A histidine on a β-strand of the target, a cupin type-2 domain-containing protein from Paenibacillus, marked the site for this series of nanobody designs, together with nearby hydrophobic residues and glutamates. All structures and binding effects described here were inferred by computation, not observed experimentally.

Target sequence: MKIYRLKPEDRRSITAYGSEGAEITPILRSTTACHVAQLKLSAGGSVGLHPAVGEQVFLVLEGEGWVEGETDERVVVRSGEAAYWTNGENHQSGSDKGLTALLIEGEELIIRLSLEWSDS

Starting nanobody, numbered sequentially along the chain: EVQLVESGGGLVQPGGSLRLSCAASGFTFSDYYMSWVRQAPGKGLEWIGRIYTGGSTDYNPSLKSLVTISRDNSKNTLYLQMNSLRAEDTATYYCAREAPFLGNELDIWGQGTTVTVSS

Backbone model:
């Protein structure tokens, strides 16, 4: 499992088309078709342990929770942080107070965010 | 109505080859990962492998040398090629649709087609 974060220093100003006060941060690129969905966890909610099919990204949009990968090390994730799981990796997630996350599943996900943490 | 219908099962001699087909209808086939699963008489389910929307595959390591999964998205059809068949490959073979984001969760199943490997 790897944890990535949206960082202010990774933002790129948009100046084309007369744009002002606009910034973009690339999150990832897929080289293949991918599935994208929103996950909502209620307070005390969880997604039980299961293997990843393809690569998976769990990007927290709102709230706070925890994620676990193959090593069972539980990592806290907050808004702007993303968990990455490789194909076949057993993983689970949850939230005591609730969260909303963006889920991305695909065969080849090229992460553009800064790496914050990795199990080894 | 969402349906998966397997065909191509039958009796085959040891060392023989067989190609199974699975016709999909009632959903956008090209949007889904697909699996093959088998069940030998009196045994549990054994996952064979998966094919991604773009044609890449994952296989059960114990079966990888025996099988090839392919798909034709233009025909809404999934295939299982089996080679060098042995008596222990006698089973009912199912195609199944994978639920996105849920690991190996198979949400729609075919009725199965029976393969018997016997001399």
């Amino acid at each position: 499992m790897k944890i990535y974060r949206l960082k202010p220093e990774d933002r790129r100003s948009i100046t084309a088309y007369g744009s002002e006060g606009a910034e973009i941060t690339p999150i990832l690129r897929s080289t293949t078709a991918c599935h994208v969905a929103q996950l909502k966890l209620s307070a005390g909610g969880s997604v039980g342990l299961h293997p990843a099919v393809g690569e998976q990204v769990f990007l927290v949009l709102e709230g706070e929770g925890w994620v676990e990968g193959e090593t069972d090390e539980r990592v806290v994730v907050r808004s702007g942080e993303a968990a990455y799981w490789t194909n076949g990796e057993n993983h689970q997630s949850g939230s005591d107070k609730g969260l909303t996350a963006l889920l991305i599943e695909g065969e080849e996900l090229i992460i553009r965010l800064s790496l914050e943490w990795s199990d080894s | 109505e969402v349906q998966l219908v397997e065909s191509g099962g039958g009796l085959v001699q040891p060392g023989g080859s067989l190609r199974l087909s699975c016709a999909a209808s009632g959903f956008t086939f090209s949007d889904y990962y697909m699996s093959w699963v088998r069940q030998a008489p009196g045994k549990g389910l054994e996952w064979i492998g998966r094919i991604y929307t773009g044609g890449s595959t994952d296989y059960n390591p114990s079966l990888k040398s025996l099988v090839t999964i392919s798909r034709d998205n233009s025909k809404n059809t999934l295939y299982l090629q089996m080679n060098s068949l042995r008596a222990e490959d006698t089973a009912t073979y199912y195609c199944a649709r994978e639920a996105p984001f849920l690991g190996n969760e198979l949400d729609i199943w075919g009725q199965g087609t029976t393969v018997t490997v016997s001399s």

In the starting model, target His35 hydrogen-bonded to the backbone of binder Asp31 and lay against binder Tyr33, Pro100 and Phe101. The nanobody's CDR2 loop met target loop residues Val53, Gly54, Asn87 and Glu107. Each variant was made from, and compared with, the best design so far.

When Y33K in CDR1 and S56K in CDR2 were introduced, predicted binding weakened. Tyr33 had packed against target His35, Val53 and Glu105, and Ser56 had hydrogen-bonded to target Glu107. Despite those nearby acids, the lysine variant could not be placed reliably, and the two effects could not be separated.

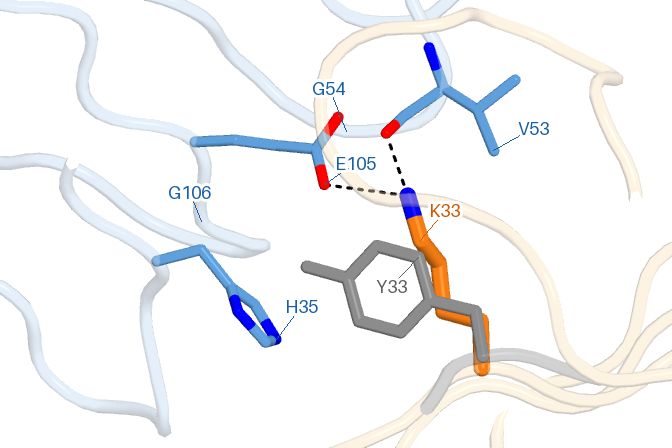
Y33K is shown with target His35, Val53 and Glu105, with the old side chain gray, the new one orange and target residues blue. These views use one predicted model apiece and draw its polar contacts as dashes; the text goes by what most predictions agree on, which may be fewer bonds.

The predicted effect of D58Q in CDR2 with F101L in CDR3 was strongly negative. Asp58 had hydrogen-bonded to target Asn87. Phe101 had covered target strand residues His35, Val36, Ala37, Leu103, Ile104 and Glu105, with its backbone bonded to Glu105. No dependable complex emerged, perhaps because leucine lacks a broad, flat face, although Gln58 may have contributed.

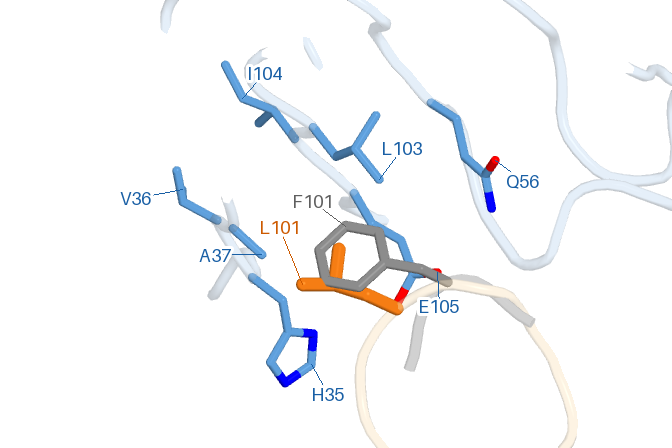
F101L is shown with target His35, Val36, Ala37 and Leu103.

F101H alone was computed to be a strongly affinity-reducing change, and it left the binding geometry uncertain. Histidine kept a flat ring, but a smaller and more polar one, suggesting that this largely hydrophobic strand surface needed phenylalanine's nonpolar character as well as its shape.

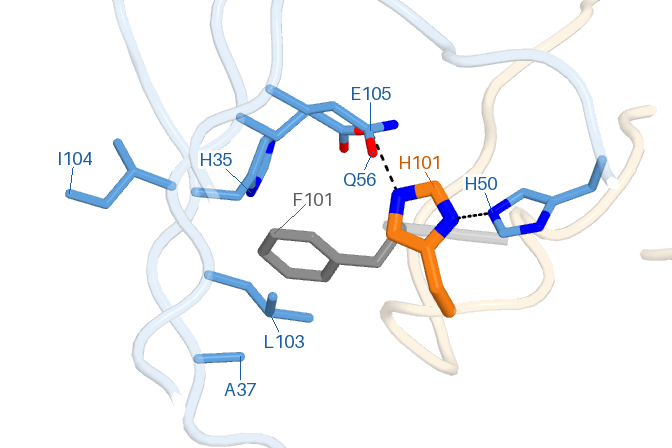
F101H is shown with target His35, Ala37, Leu103 and Glu105.

There was reason to expect that Y52S in CDR2 made binding much weaker. Tyr52 had rested on target Gly54 and Glu107 and hydrogen-bonded to target Asn87 and the Gly54 backbone. The variant had no well-defined placement, and serine was probably too short to cover these loops.

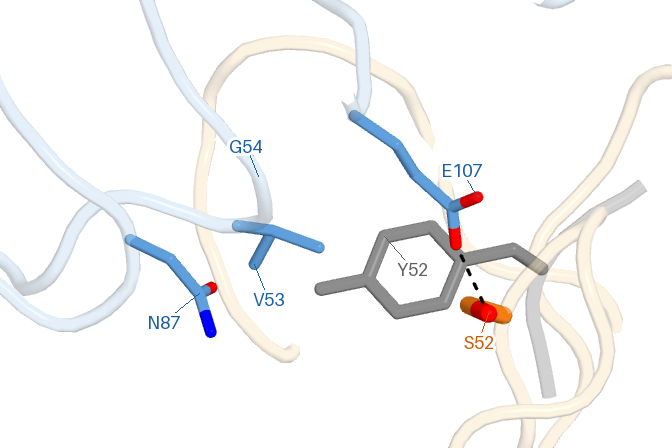
Y52S is shown with target Gly54, Asn87 and Glu107.

Incorporating T53M in CDR2 was predicted to boost affinity. Threonine had only grazed target Ala33, whereas methionine lay along target Ala33, Cys34 and His35. The longer nonpolar side chain apparently outweighed the loss of the hydrogen bond from binder Tyr52 to target Asn87. T53M was carried forward.

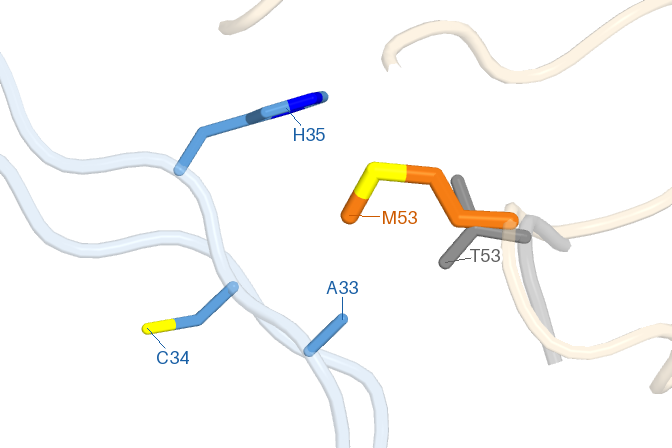
T53M is shown with target Ala33, Cys34 and His35.

When E98Y was introduced into CDR3, modelled binding improved, and the substitution was kept. Both side chains made only marginal contact with target Val53, so the contacts did not explain the gain. Removing a charge near that valine may have helped.

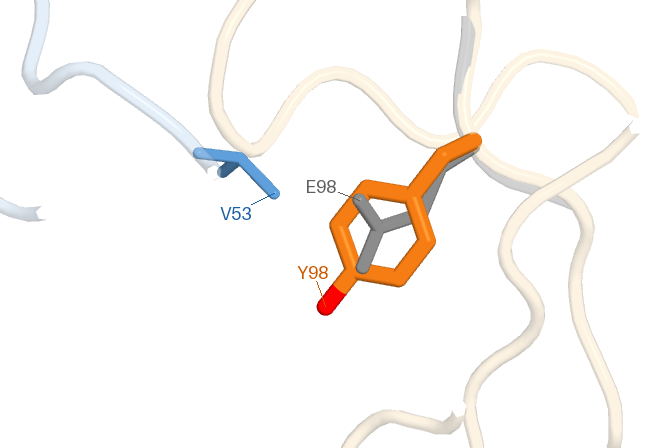
E98Y is shown with target Val53.

The computed effect of Y33Q with the CDR3 substitution L102V was strongly negative. Tyr33 had pressed against target His35, Val53 and Glu105, while Leu102 had merely brushed target His50 and Glu105. Loss of the ring seemed the likelier cause, but neither substitution was isolated and the complex could not be modelled with confidence.

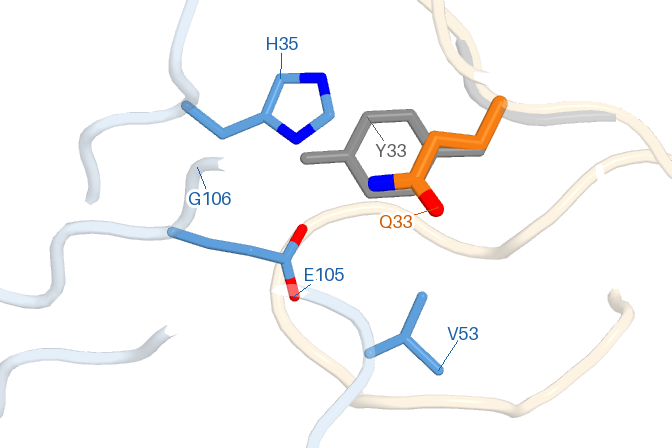
Y33Q, laid onto the earlier design's pose, is shown with target His35, Val53 and Glu105.

Y33M with F101H was predicted to be a strongly affinity-reducing change. It replaced both aromatic side chains that met target His35 and Glu105, and no reliable arrangement remained. Because F101H had been very unfavorable alone, the result said little about methionine.

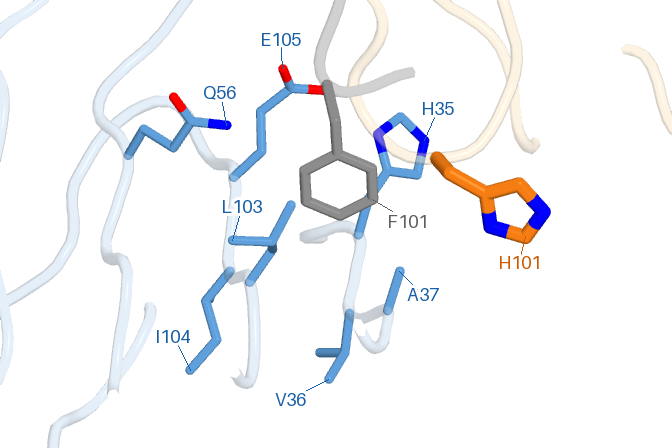
F101H, laid onto the earlier design's pose, is shown with target His35, Leu103 and Glu105.

There was reason to expect that L102Y made binding weaker. Leucine had skimmed target His50 and Glu105, and tyrosine kept only the faint contact with His50. The larger ring gained no packing, but these small differences did not clearly account for the decline.

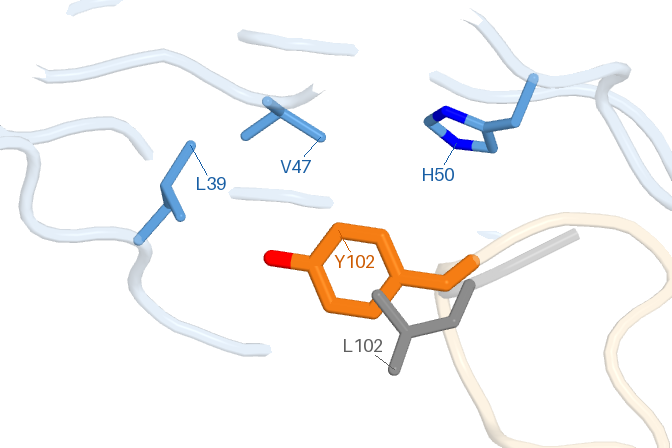
L102Y is shown with target Leu39, Val47 and His50.

Incorporating P100N in CDR3 was predicted to reduce affinity. Asparagine preserved proline's packing against target His35 and added a hydrogen bond to it. Proline restricts backbone motion, so it may have mattered more for holding neighboring Phe101 in place than for its own contact.

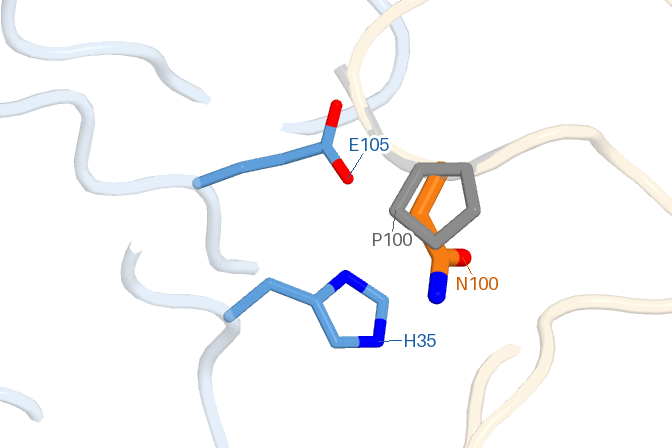
P100N is shown with target His35 and Glu105.

When D31F and Y33F were introduced into CDR1, predicted binding improved. Phe31 kept the backbone hydrogen bond to target His35 and added nonpolar contact with target Ala33. Phe33 still met target Val53 and Glu105 but exchanged His35 for target Gly54.

Elsewhere, binder Tyr32 settled against His35, and Tyr52 packed against target Asn87 and regained its hydrogen bond there. Binder Met53 left target Cys34 and His35, and Ser56 lost its bond to target Glu107. Both substitutions were retained, although their separate contributions were unresolved in this variant.

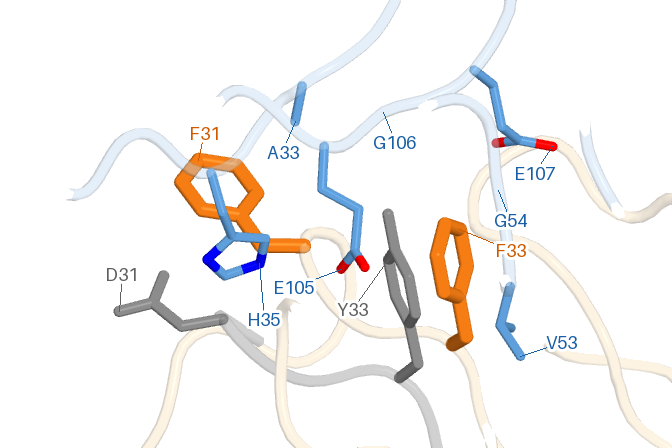
D31F and Y33F are shown with target Ala33, His35, Val53, Gly54 and Glu105.

The modelled effect of Y52F with the reversion M53T was positive. Lacking the hydroxyl, Phe52 gave up target Asn87, stayed against Glu107 and gained target Val53 and Gly54. Met53 had by then lain against target Ala33, Gly106 and Glu107, with a backbone bond to Glu107; Thr53 instead hydrogen-bonded to target Thr32.

Binder Phe33 also reached target Gly106, and Ser56 bonded to Glu107 through both backbone and side chain. The pair may have seated CDR2 more favorably, and both substitutions were carried forward.

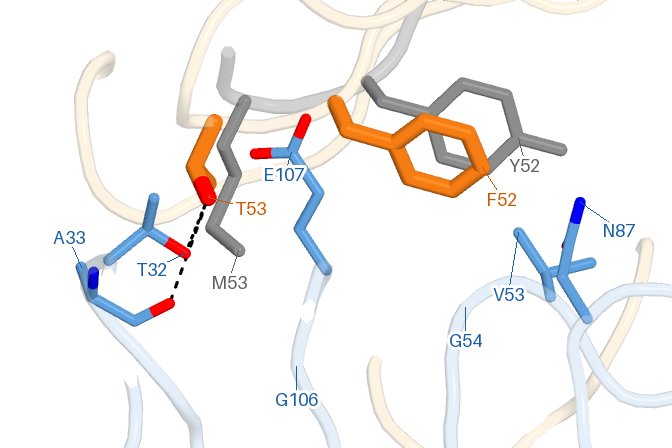
Y52F and M53T are shown with target Thr32, Val53, Gly54, Asn87 and Glu107.

The reversion F33Y was computed to be an affinity-reducing change. The ring stayed on target Val53, Gly54 and Glu105 but traded Gly106 for Glu107. Binder Thr53 switched its hydrogen bonding from target Thr32 to Glu107, Phe52 left target Gly54, and the binder's own Gly54 lost its backbone bond to Glu107. The added hydroxyl thus appeared to disturb neighboring CDR2.

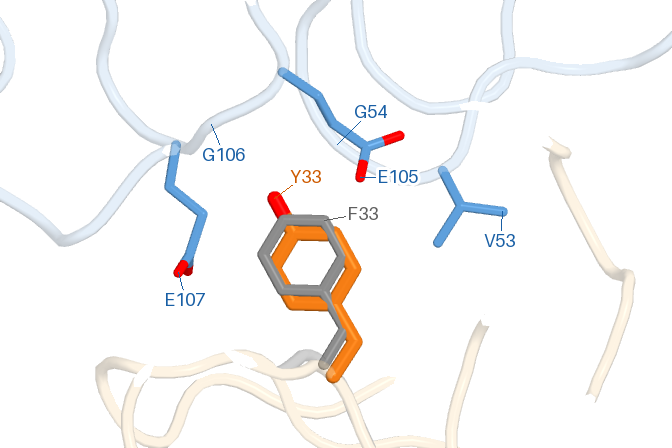
F33Y is shown with target Val53, Gly54, Glu105, Gly106 and Glu107.

There was reason to expect that Y98W made binding much weaker. In the best design so far, Tyr98 had come to rest against target Val53, whereas the tryptophan variant had no trustworthy placement. The bulkier indole may have exceeded the available space.

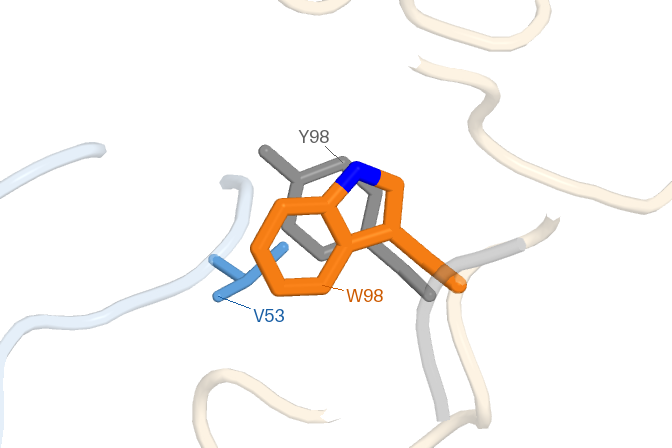
Y98W is shown with target Val53.

Incorporating F52T and F101Y was predicted to reduce affinity sharply, and no clear binding mode emerged. Threonine removed the ring that had covered target Val53, Gly54 and Glu107, while tyrosine added a hydroxyl to the ring lying on the strands. Either could have been responsible.

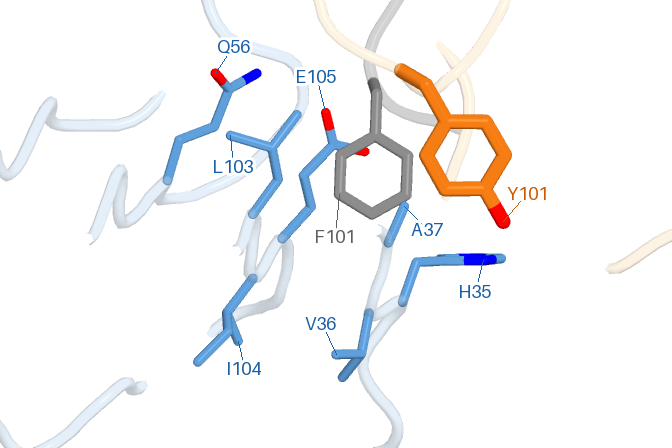
F101Y is shown with target His35, Ala37, Leu103 and Ile104.

When G54Y was introduced into CDR2, predicted binding weakened greatly. Tyr54 kept glycine's backbone bond to target Glu107 and added packing against target Thr32. However, binder Thr53 lost its bond to Thr32, Ser56 its backbone bond to Glu107, and Phe52 its contact with target Gly54. The loop probably depended on glycine's small size or backbone freedom.

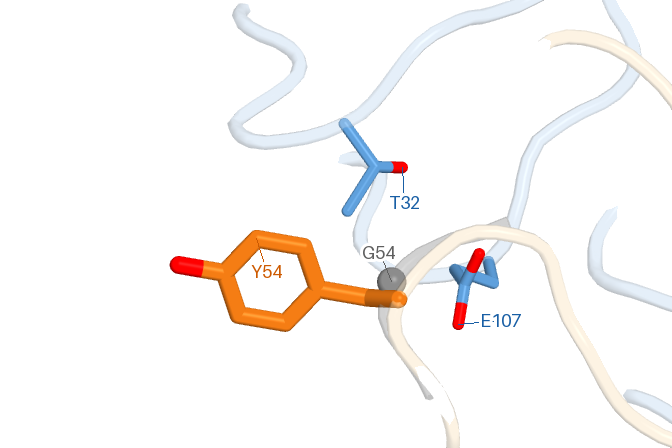
G54Y is shown with target Thr32 and Glu107.

The computed effect of N104G in CDR3 was negative. Asparagine had lightly touched target Pro51 and Val53, and glycine retained only a glancing contact with Val53. With so little contact at stake, greater loop flexibility was a plausible cost.

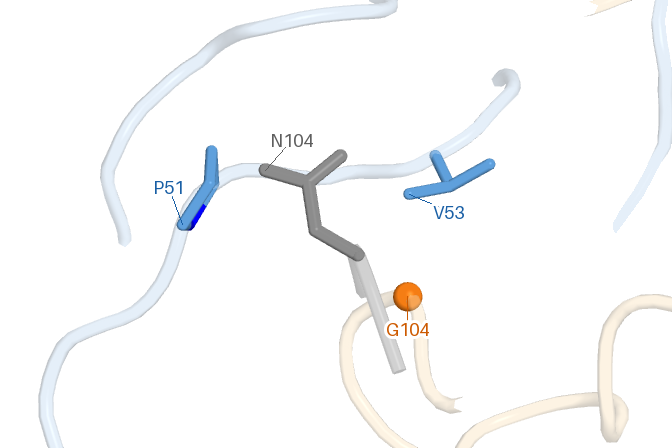
N104G is shown with target Pro51 and Val53.

N104P was predicted to be an affinity-enhancing change. Proline turned asparagine's light contacts with target Pro51 and Val53 into real packing. Its rigid, nonpolar ring plausibly both suited that surface and steadied CDR3, consistent with the opposite result for glycine. N104P was retained.

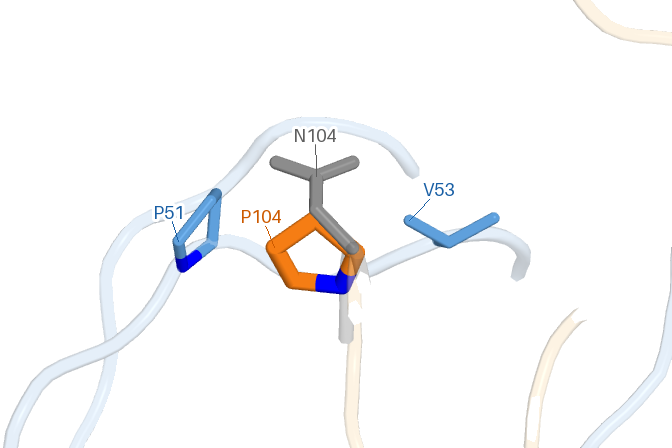
N104P is shown with target Pro51 and Val53.

There was reason to expect that F52R with P100Y made binding much weaker. Arg52 stayed against target Glu107 but replaced packing on target Val53 and Gly54 with a hydrogen bond to the Val53 backbone and contact with Asn87. Tyr100 still met target His35, now with a hydrogen bond, and reached Glu105, while binder Phe33 lost contact with Glu105 and Glu107. The new bonds apparently did not repay the lost packing or rigidity, although neither substitution was tested alone.

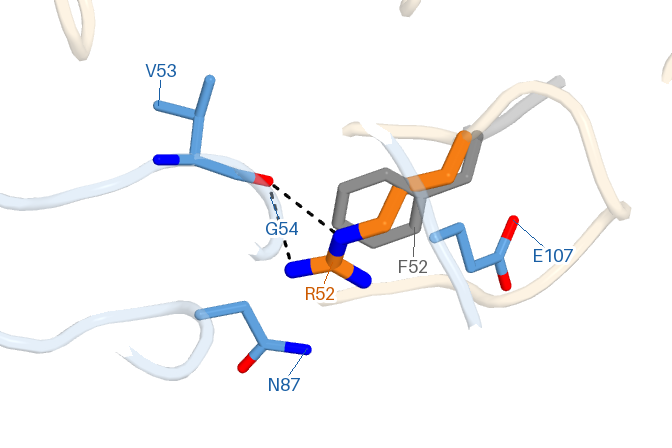
F52R is shown with target Val53, Gly54, Asn87 and Glu107.

The best design overall was the N104P variant, which also carried D31F, Y33F, Y52F and E98Y. Its interface was modelled with confidence, and its predicted binding was far better than that of the starting nanobody.

Final sequence: EVQLVESGGGLVQPGGSLRLSCAASGFTFSFYFMSWVRQAPGKGLEWIGRIFTGGSTDYNPSLKSLVTISRDNSKNTLYLQMNSLRAEDTATYYCARYAPFLGPELDIWGQGTTVTVSS

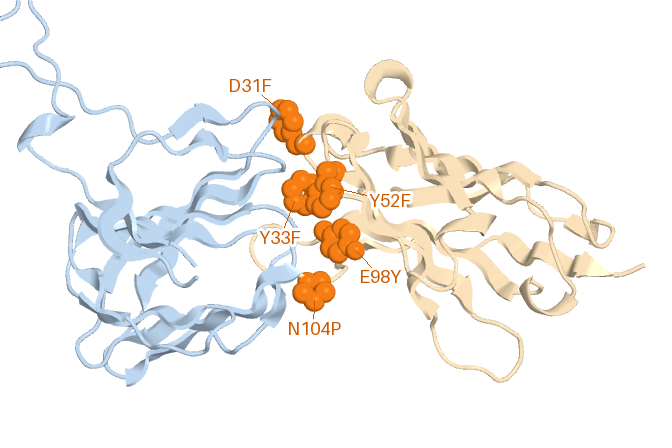
The final complex is shown with the target pale blue, the binder pale orange and side chains that differ from the start as orange spheres.

Overall, the predictions favored an interface carried by nonpolar aromatic rings: binder Phe101 on the target strands around His35 and Leu103, and Phe33 and Phe52 over target Val53, Gly54 and Glu107. Tyrosine at binder position 98 and proline at 104 suited the surface around Val53, and proline at 100 suited His35. Phe31 added contact with target Ala33 but, like Phe52, was favored only as part of a pair. In CDR2, the preferred design kept small residues, Thr53, Gly54 and Ser56, to hydrogen-bond with target Thr32 and Glu107, although methionine at 53 had helped in an earlier setting.

The predictions disfavored every variant that put a smaller or nonaromatic residue at binder position 33, 52 or 101, though most of these carried a second substitution. They also argued against a hydroxyl on ring 33, bulky rings at 54 and 102, tryptophan at 98 and glycine at 104. An extra hydrogen bond was not expected to make up for a lost proline or a well-seated ring.